# Fitting a nanobody to a mixed polar and hydrophobic site on RhaS

A surface that places a carboxylate beside exposed leucines poses a chemical problem. Covering the leucines releases water favorably, but covering the charge is costly unless new partners replace the water around it. The site considered here, on the bacterial transcriptional activator RhaS, was of this kind, and the binder was a nanobody (VHH).

Target sequence: MPRREDHHAPPPASSPTPAGADALQDPALLRRLLRAKDRMDAASHEAWPVKRLAEVSGVSEAHFARSFKRAFGLPPHRYLLTRRIEQATTLLRDTELSITEIAFATGWESLGTFGRIFRDITGQSPSALRLEARANMPPLDRVPACVLKAAQRPDLNIAVLEKRRRMAKDTF

Starting nanobody: QLQLVESGGGLVQAGGSLRLSCTASGSINAGGWFRQGPGKEREFVAYIFVGGGSTYYADSVKGRFTISRDNAKNTLYLQMNSLKSEDTAVYYCAARDKYDPYNMVWGKGTRVTVSS

All structures were computed, and each mutation's effect was deduced from how a prediction model rated the interface, not from measurement. Residues are numbered sequentially along each chain, without an antibody numbering scheme.

In the starting model, the binder's Phe44, Tyr47, Phe49 and Tyr56 covered a target helix and the loop after it, including Leu91 and Leu97. Binder residues Phe34, Tyr47, Arg96 and Met104 surrounded the target's Asp94. Each design was compared with the baseline, the best sequence up to that point.

## The helix end and the Asp94 loop

The first design had tyrosine in place of the binder's Arg96, which formed a salt bridge with target Asp94. The calculation strongly disfavored it, and no reliable binding pose emerged. Tyrosine can donate a hydrogen bond but carries no positive charge, so it probably compensated the carboxylate poorly.

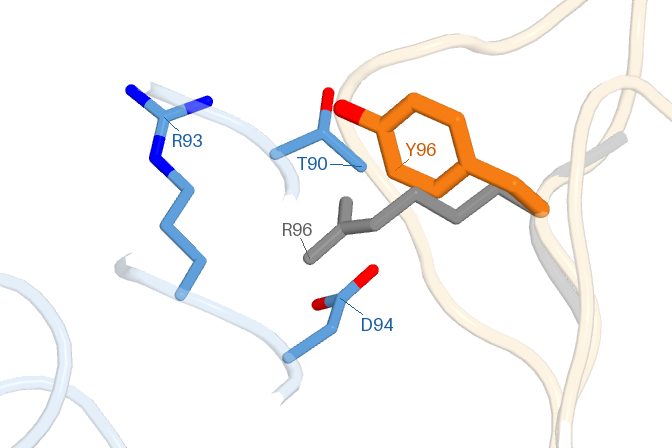
Tyrosine (orange) in place of binder Arg96 (gray), overlaid on the baseline pose, with target Thr90, Arg93 and Asp94 in blue. Dashes in these pictures mark polar contacts in a single prediction; some don't hold up in repeat predictions, and the text doesn't count them.

Next came asparagine in place of binder Tyr47, which lay against target Thr90, Leu91, Asp94 and Thr95 and hydrogen-bonded to Asp94. The predicted loss was large, and the binder's placement became uncertain. Although polar, asparagine was probably too short to cover this surface and reach the carboxylate.

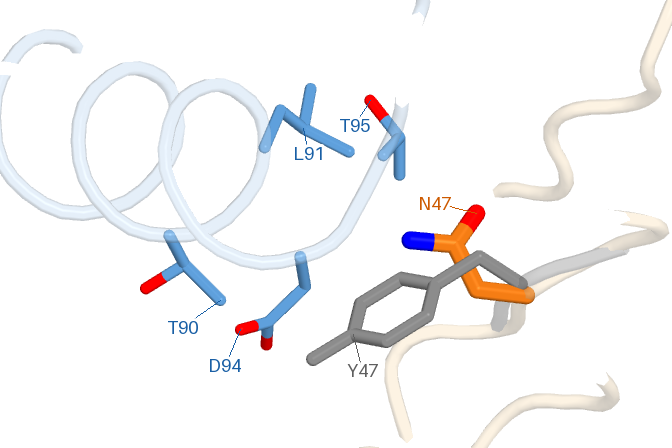
Asparagine in place of binder Tyr47, overlaid on the baseline pose beside target Thr90, Leu91, Asp94 and Thr95.

Two binder mutations were then combined: isoleucine in place of Tyr56, which rested on target Leu91, Leu97 and Ala105, and lysine in place of Arg96, the partner of target Asp94. The pair was disfavored and gave no dependable pose. Hydrophobicity and charge were preserved, suggesting that side-chain shape mattered, though neither mutation could be blamed individually.

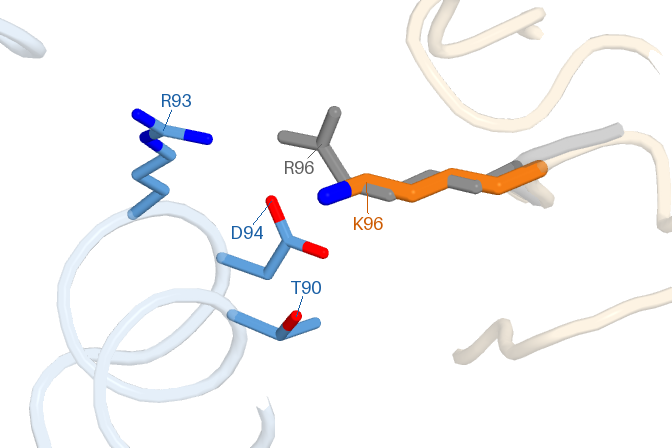
Lysine in place of binder Arg96, superimposed on the baseline pose with target Thr90, Arg93 and Asp94.

Tryptophan in place of binder Tyr47 enlarged the ring that covered target Leu91 and hydrogen-bonded to Asp94. A large predicted loss followed, with no well-defined complex. Aromatic character alone seemed insufficient: the indole is bulkier and holds its hydrogen-bond donor in a different position.

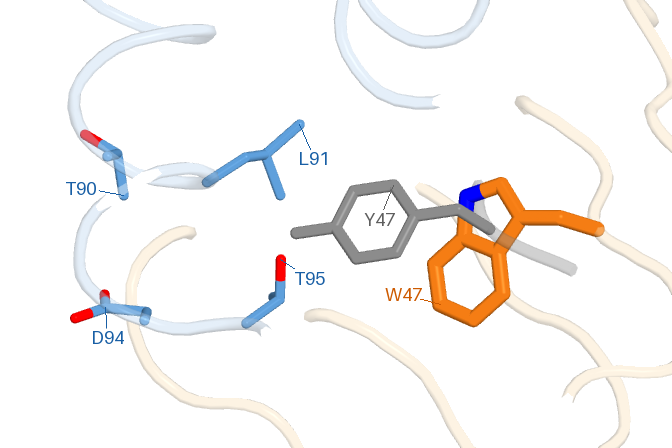
Tryptophan in place of binder Tyr47, with target Thr90, Leu91, Asp94 and Thr95.

Another design carried glutamate in place of binder Gly52, which grazed target Ala42, and serine in place of Arg96, which paired with target Asp94. It was heavily disfavored, and its contacts could not be assigned. Losing the salt bridge was a plausible cause, but the glutamate may also have contributed.

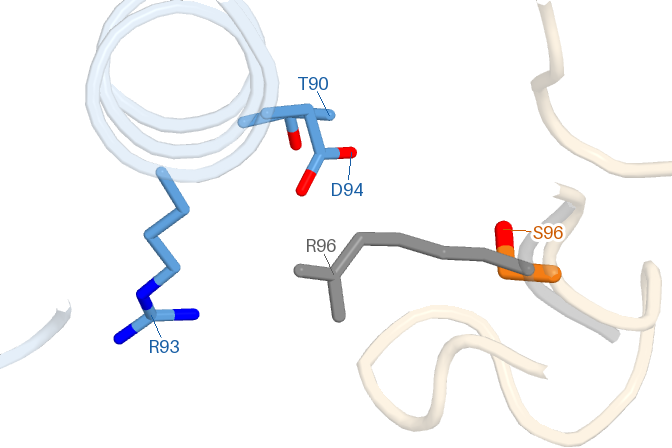
Serine in place of binder Arg96, laid onto the baseline pose near target Thr90, Arg93 and Asp94.

Aspartate in place of binder Tyr47 exchanged the ring and hydroxyl that met target Asp94 for a short acid. The calculation returned a large loss and no trustworthy pose. Besides removing packing and a donor, the mutation probably brought two negative charges together. The starting sequence remained the baseline.

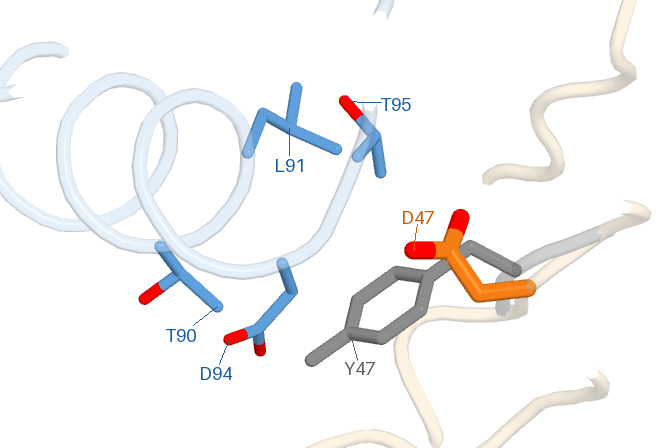
Aspartate in place of binder Tyr47, overlaid on the baseline pose with target Thr90, Leu91, Asp94 and Thr95.

Arginine in place of binder Met104 altered a neutral side chain that leaned on target Asp94. This design was favored and became the baseline. In a shifted pose, Arg104 kept that contact and added a salt bridge to Asp94. A second positive partner probably helped repay the cost of shielding the carboxylate from water.

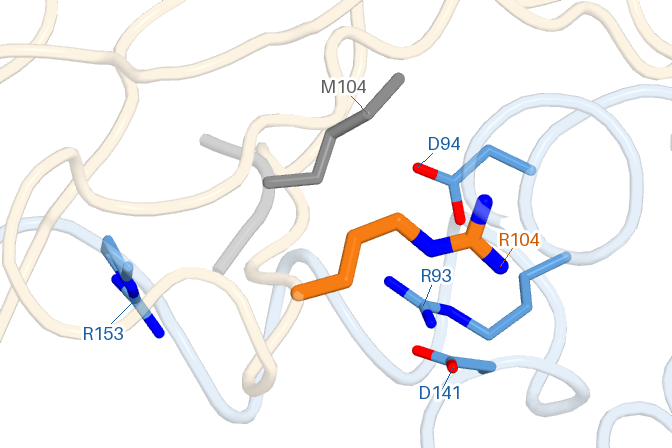
Arginine in place of binder Met104, with target Arg93, Asp94, Asp141 and Arg153.

## The flanks near Gln87 and Arg153

The next design had aspartate in place of binder Gly52, still only brushing target Ala42, and glutamate in place of binder Pro101, which had no consistent target contact. The result was a predicted gain, and both mutations were carried forward. The pose moved, with Asp52 resting on Ala42 and hydrogen-bonding to target Gln87, while binder Glu101 formed a salt bridge with target Arg153. Either new polar contact could have helped.

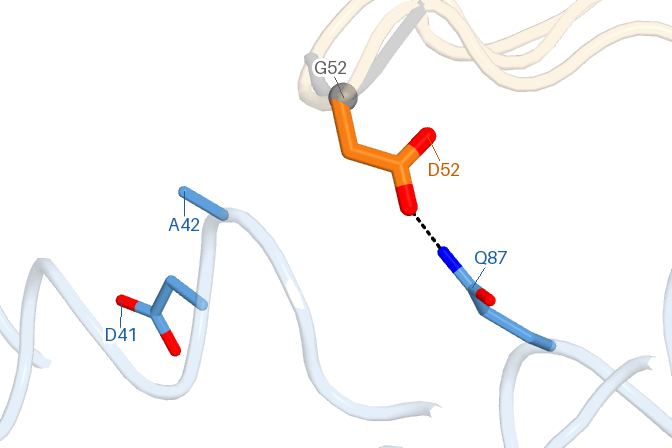
Aspartate in place of binder Gly52, with the old binder laid onto the new pose near target Asp41, Ala42 and Gln87.

Serine in place of binder Asp52 then shortened the residue touching target Ala42 and Gln87. The calculation was essentially indifferent, so Asp52 stayed. After a shift in pose, serine still contacted Ala42 but lacked the hydrogen bond to Gln87, suggesting that neither that bond nor the negative charge was essential.

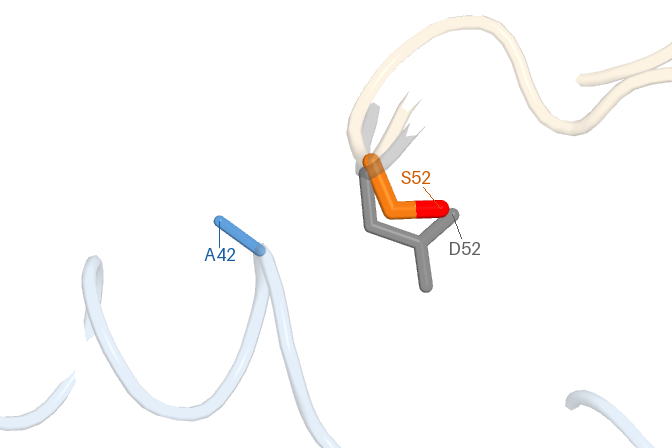
Serine in place of binder Asp52, with the old binder laid onto the new pose beside target Ala42.

Glutamine in place of binder Phe49 was paired with alanine in place of binder Glu101. The ring had covered target Gln87, Thr90 and Leu91, and the glutamate had bridged to target Arg153. Together they produced a large predicted loss and left the pose unresolved. Lost hydrophobic packing, the lost ion pair or both could have been responsible.

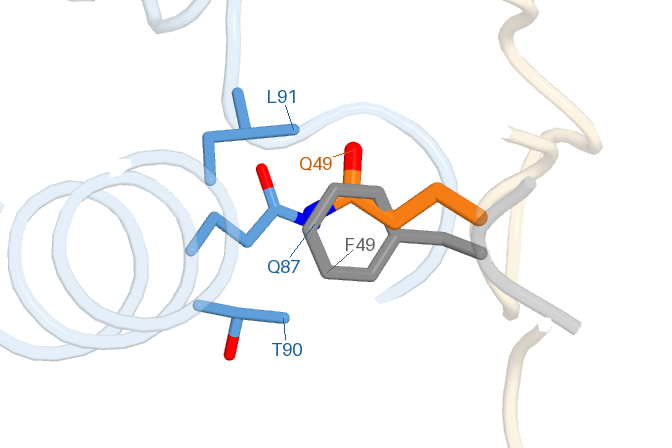
Glutamine in place of binder Phe49, with target Gln87, Thr90 and Leu91.

## The charged neighbors Arg93 and Asp94

Tyrosine in place of binder Arg104 changed one of the two residues salt-bridged to target Asp94. The design was strongly disfavored, and the model could not place the binder with confidence. Since arginine outranked both methionine and tyrosine, charge seemed more useful here than bulk.

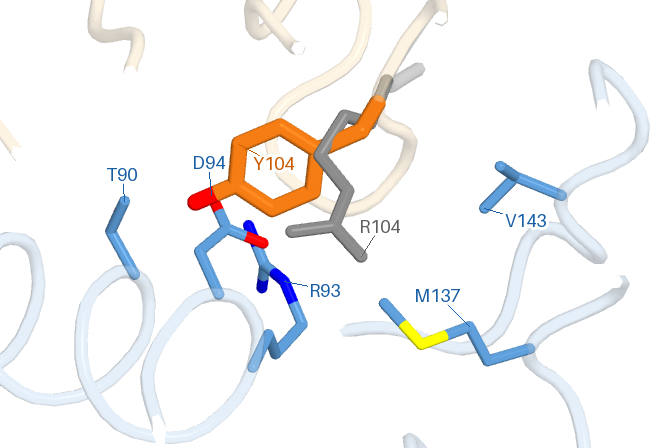
Tyrosine in place of binder Arg104, overlaid on the baseline pose with target Thr90, Arg93, Asp94, Met137 and Val143.

Asparagine was tried in place of binder Arg96, which now sat close to the target's positively charged Arg93 while pairing with Asp94. The predicted loss was again large, with no reliable contacts to inspect. Any relief from repulsion was apparently outweighed by the loss of the salt bridge.

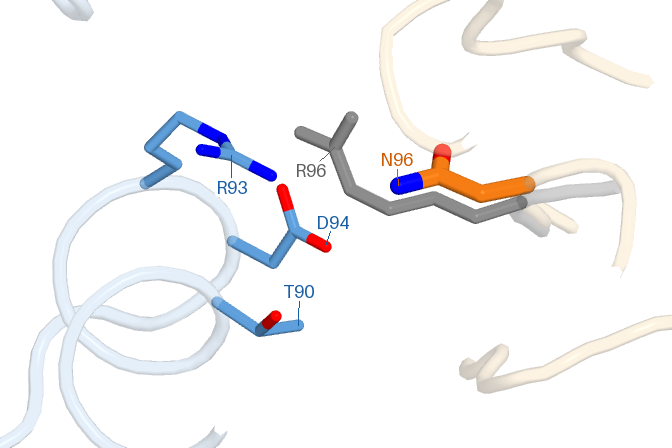
Asparagine in place of binder Arg96, superimposed on the baseline pose with target Thr90, Arg93 and Asp94.

Aspartate in place of binder Arg96 reversed the charge facing those same two target residues. The calculation weighed heavily against it and found no convincing pose. In principle an acid could have paired with Arg93, but it more likely repelled Asp94 while depriving it of a partner.

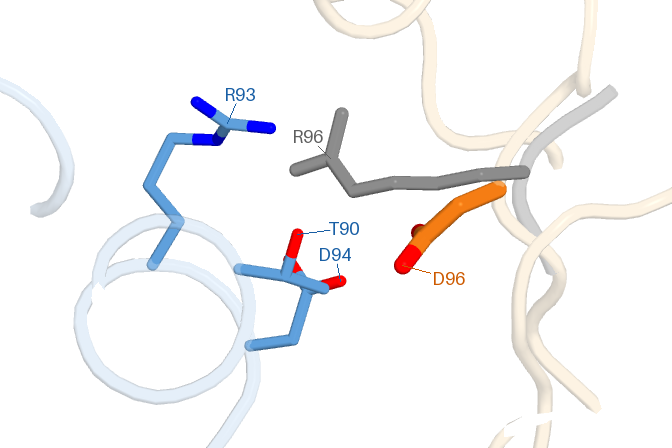
Aspartate in place of binder Arg96, laid onto the baseline pose with target Thr90, Arg93 and Asp94.

## Along the helix and its margins

Threonine in place of binder Asn29 changed a residue in glancing contact with target Arg153. The prediction hardly moved, and the baseline was kept. Thr29 had no persistent target contact, although in the shifted pose binder Arg104 gained a hydrogen bond to the backbone of target Asp94. Neither small polar residue appeared to contribute much at position 29.

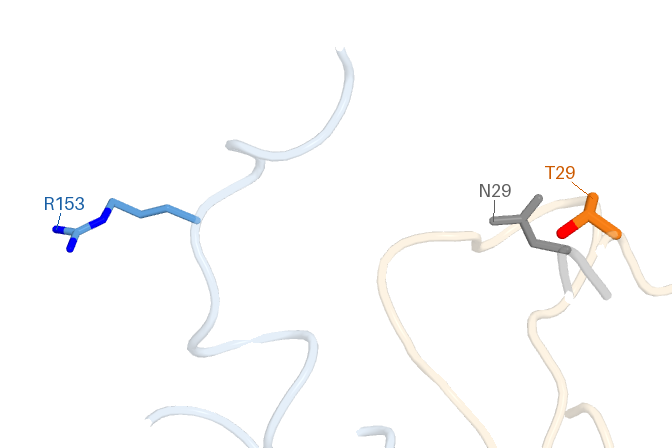
Threonine in place of binder Asn29, with target Arg153.

Tyrosine in place of binder Asn29 put a larger side chain at this position near target Arg153. The calculation favored it, and it joined the baseline. The pose shifted, and Tyr29 lightly touched target Glu86, Gln87 and Thr90. Its longer reach may have helped seat the binder against the helix, but such faint contacts did not fully explain the gain.

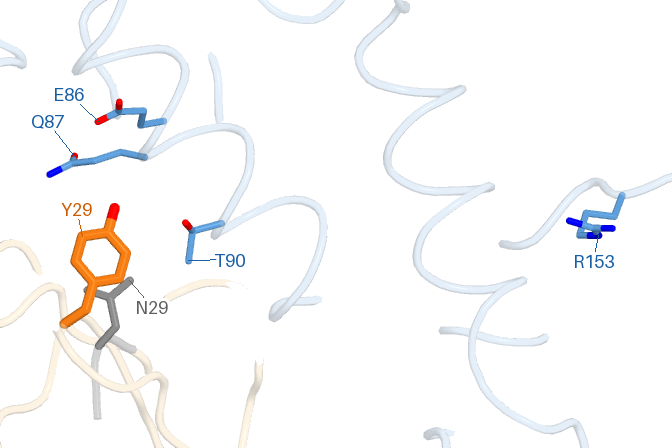
Tyrosine in place of binder Asn29, with target Glu86, Gln87, Thr90 and Arg153.

Phenylalanine in place of binder Tyr56 removed the hydroxyl from the ring lying on target Leu91, Leu97 and Ala105. Neither a clear gain nor a clear loss was predicted, and tyrosine was retained. Phenylalanine covered the same residues despite a change in pose, so the ring probably did the work on this hydrophobic patch.

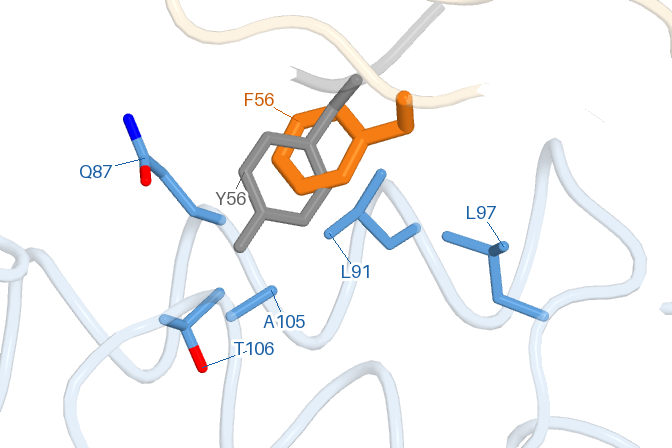
Phenylalanine in place of binder Tyr56, with target Gln87, Leu91, Leu97, Ala105 and Thr106.

Serine in place of binder Tyr102 removed a ring that only skimmed target Arg93. This design came out about level with the baseline, which stood. Serine made an equally marginal contact with target Gln152, consistent with a position that bore little of the interface.

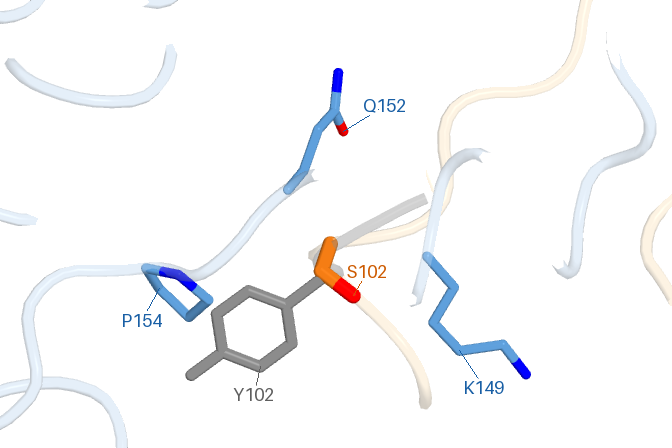
Serine in place of binder Tyr102, with the old binder laid onto the new pose near target Lys149, Gln152 and Pro154.

Lysine in place of binder Arg96 was combined with proline in place of binder Glu101. In this baseline, Arg96 pressed against target Asp94 and salt-bridged to it near Arg93, while Glu101 merely grazed target Arg93. The combination was strongly disfavored. In the altered pose, Lys96 remained near Arg93 and kept the salt bridge but lost the close packing on Asp94, and Pro101 made no lasting contact. Lysine's amine may have been a poor substitute for arginine's broad, flat guanidinium group, although proline could also have changed the binder's loop.

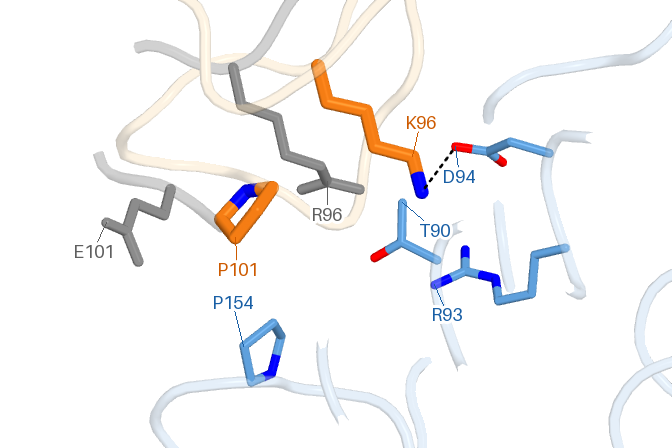
Lysine in place of binder Arg96 and proline in place of binder Glu101, with target Thr90, Arg93, Asp94 and Pro154.

## The interface as a whole

The best design carried tyrosine in place of Asn29, aspartate in place of Gly52, glutamate in place of Pro101 and arginine in place of Met104. It showed a large predicted gain over the start. Its interface was modelled with confidence and also included a salt bridge from binder Lys62 to the target's own Glu101.

Best design: QLQLVESGGGLVQAGGSLRLSCTASGSIYAGGWFRQGPGKEREFVAYIFVGDGSTYYADSVKGRFTISRDNAKNTLYLQMNSLKSEDTAVYYCAARDKYDEYNRVWGKGTRVTVSS

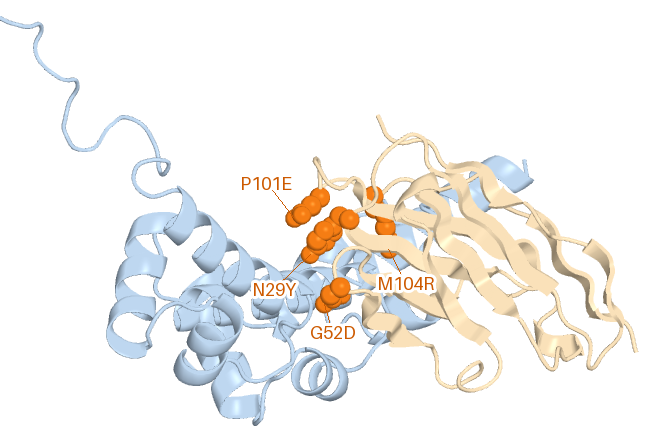
The whole final complex, with the target in pale blue, the binder in pale orange and the side chains that differ from the start as orange spheres.

Above all, the predictions favored a binder that surrounded target Asp94 with arginines at positions 96 and 104 and a hydrogen-bonding tyrosine at 47. Beside this cluster, aromatic rings covered target Leu91 and Leu97. Either tyrosine or phenylalanine served at binder position 56, whereas Phe49 was changed only alongside another mutation, and the roles of Phe34 and Phe44 rested on modelled contacts alone.

The binder's margins allowed more freedom. Tyrosine was preferred at 29, and acids at 52 and 101 were favored as a pair, although serine did about as well at 52, as it did in place of Tyr102. The calculations argued against neutral or acidic residues at 96, methionine or tyrosine at 104, and shorter polar residues or tryptophan at 47. Even lysine at 96 warranted caution, since both double mutants that contained it were disfavored.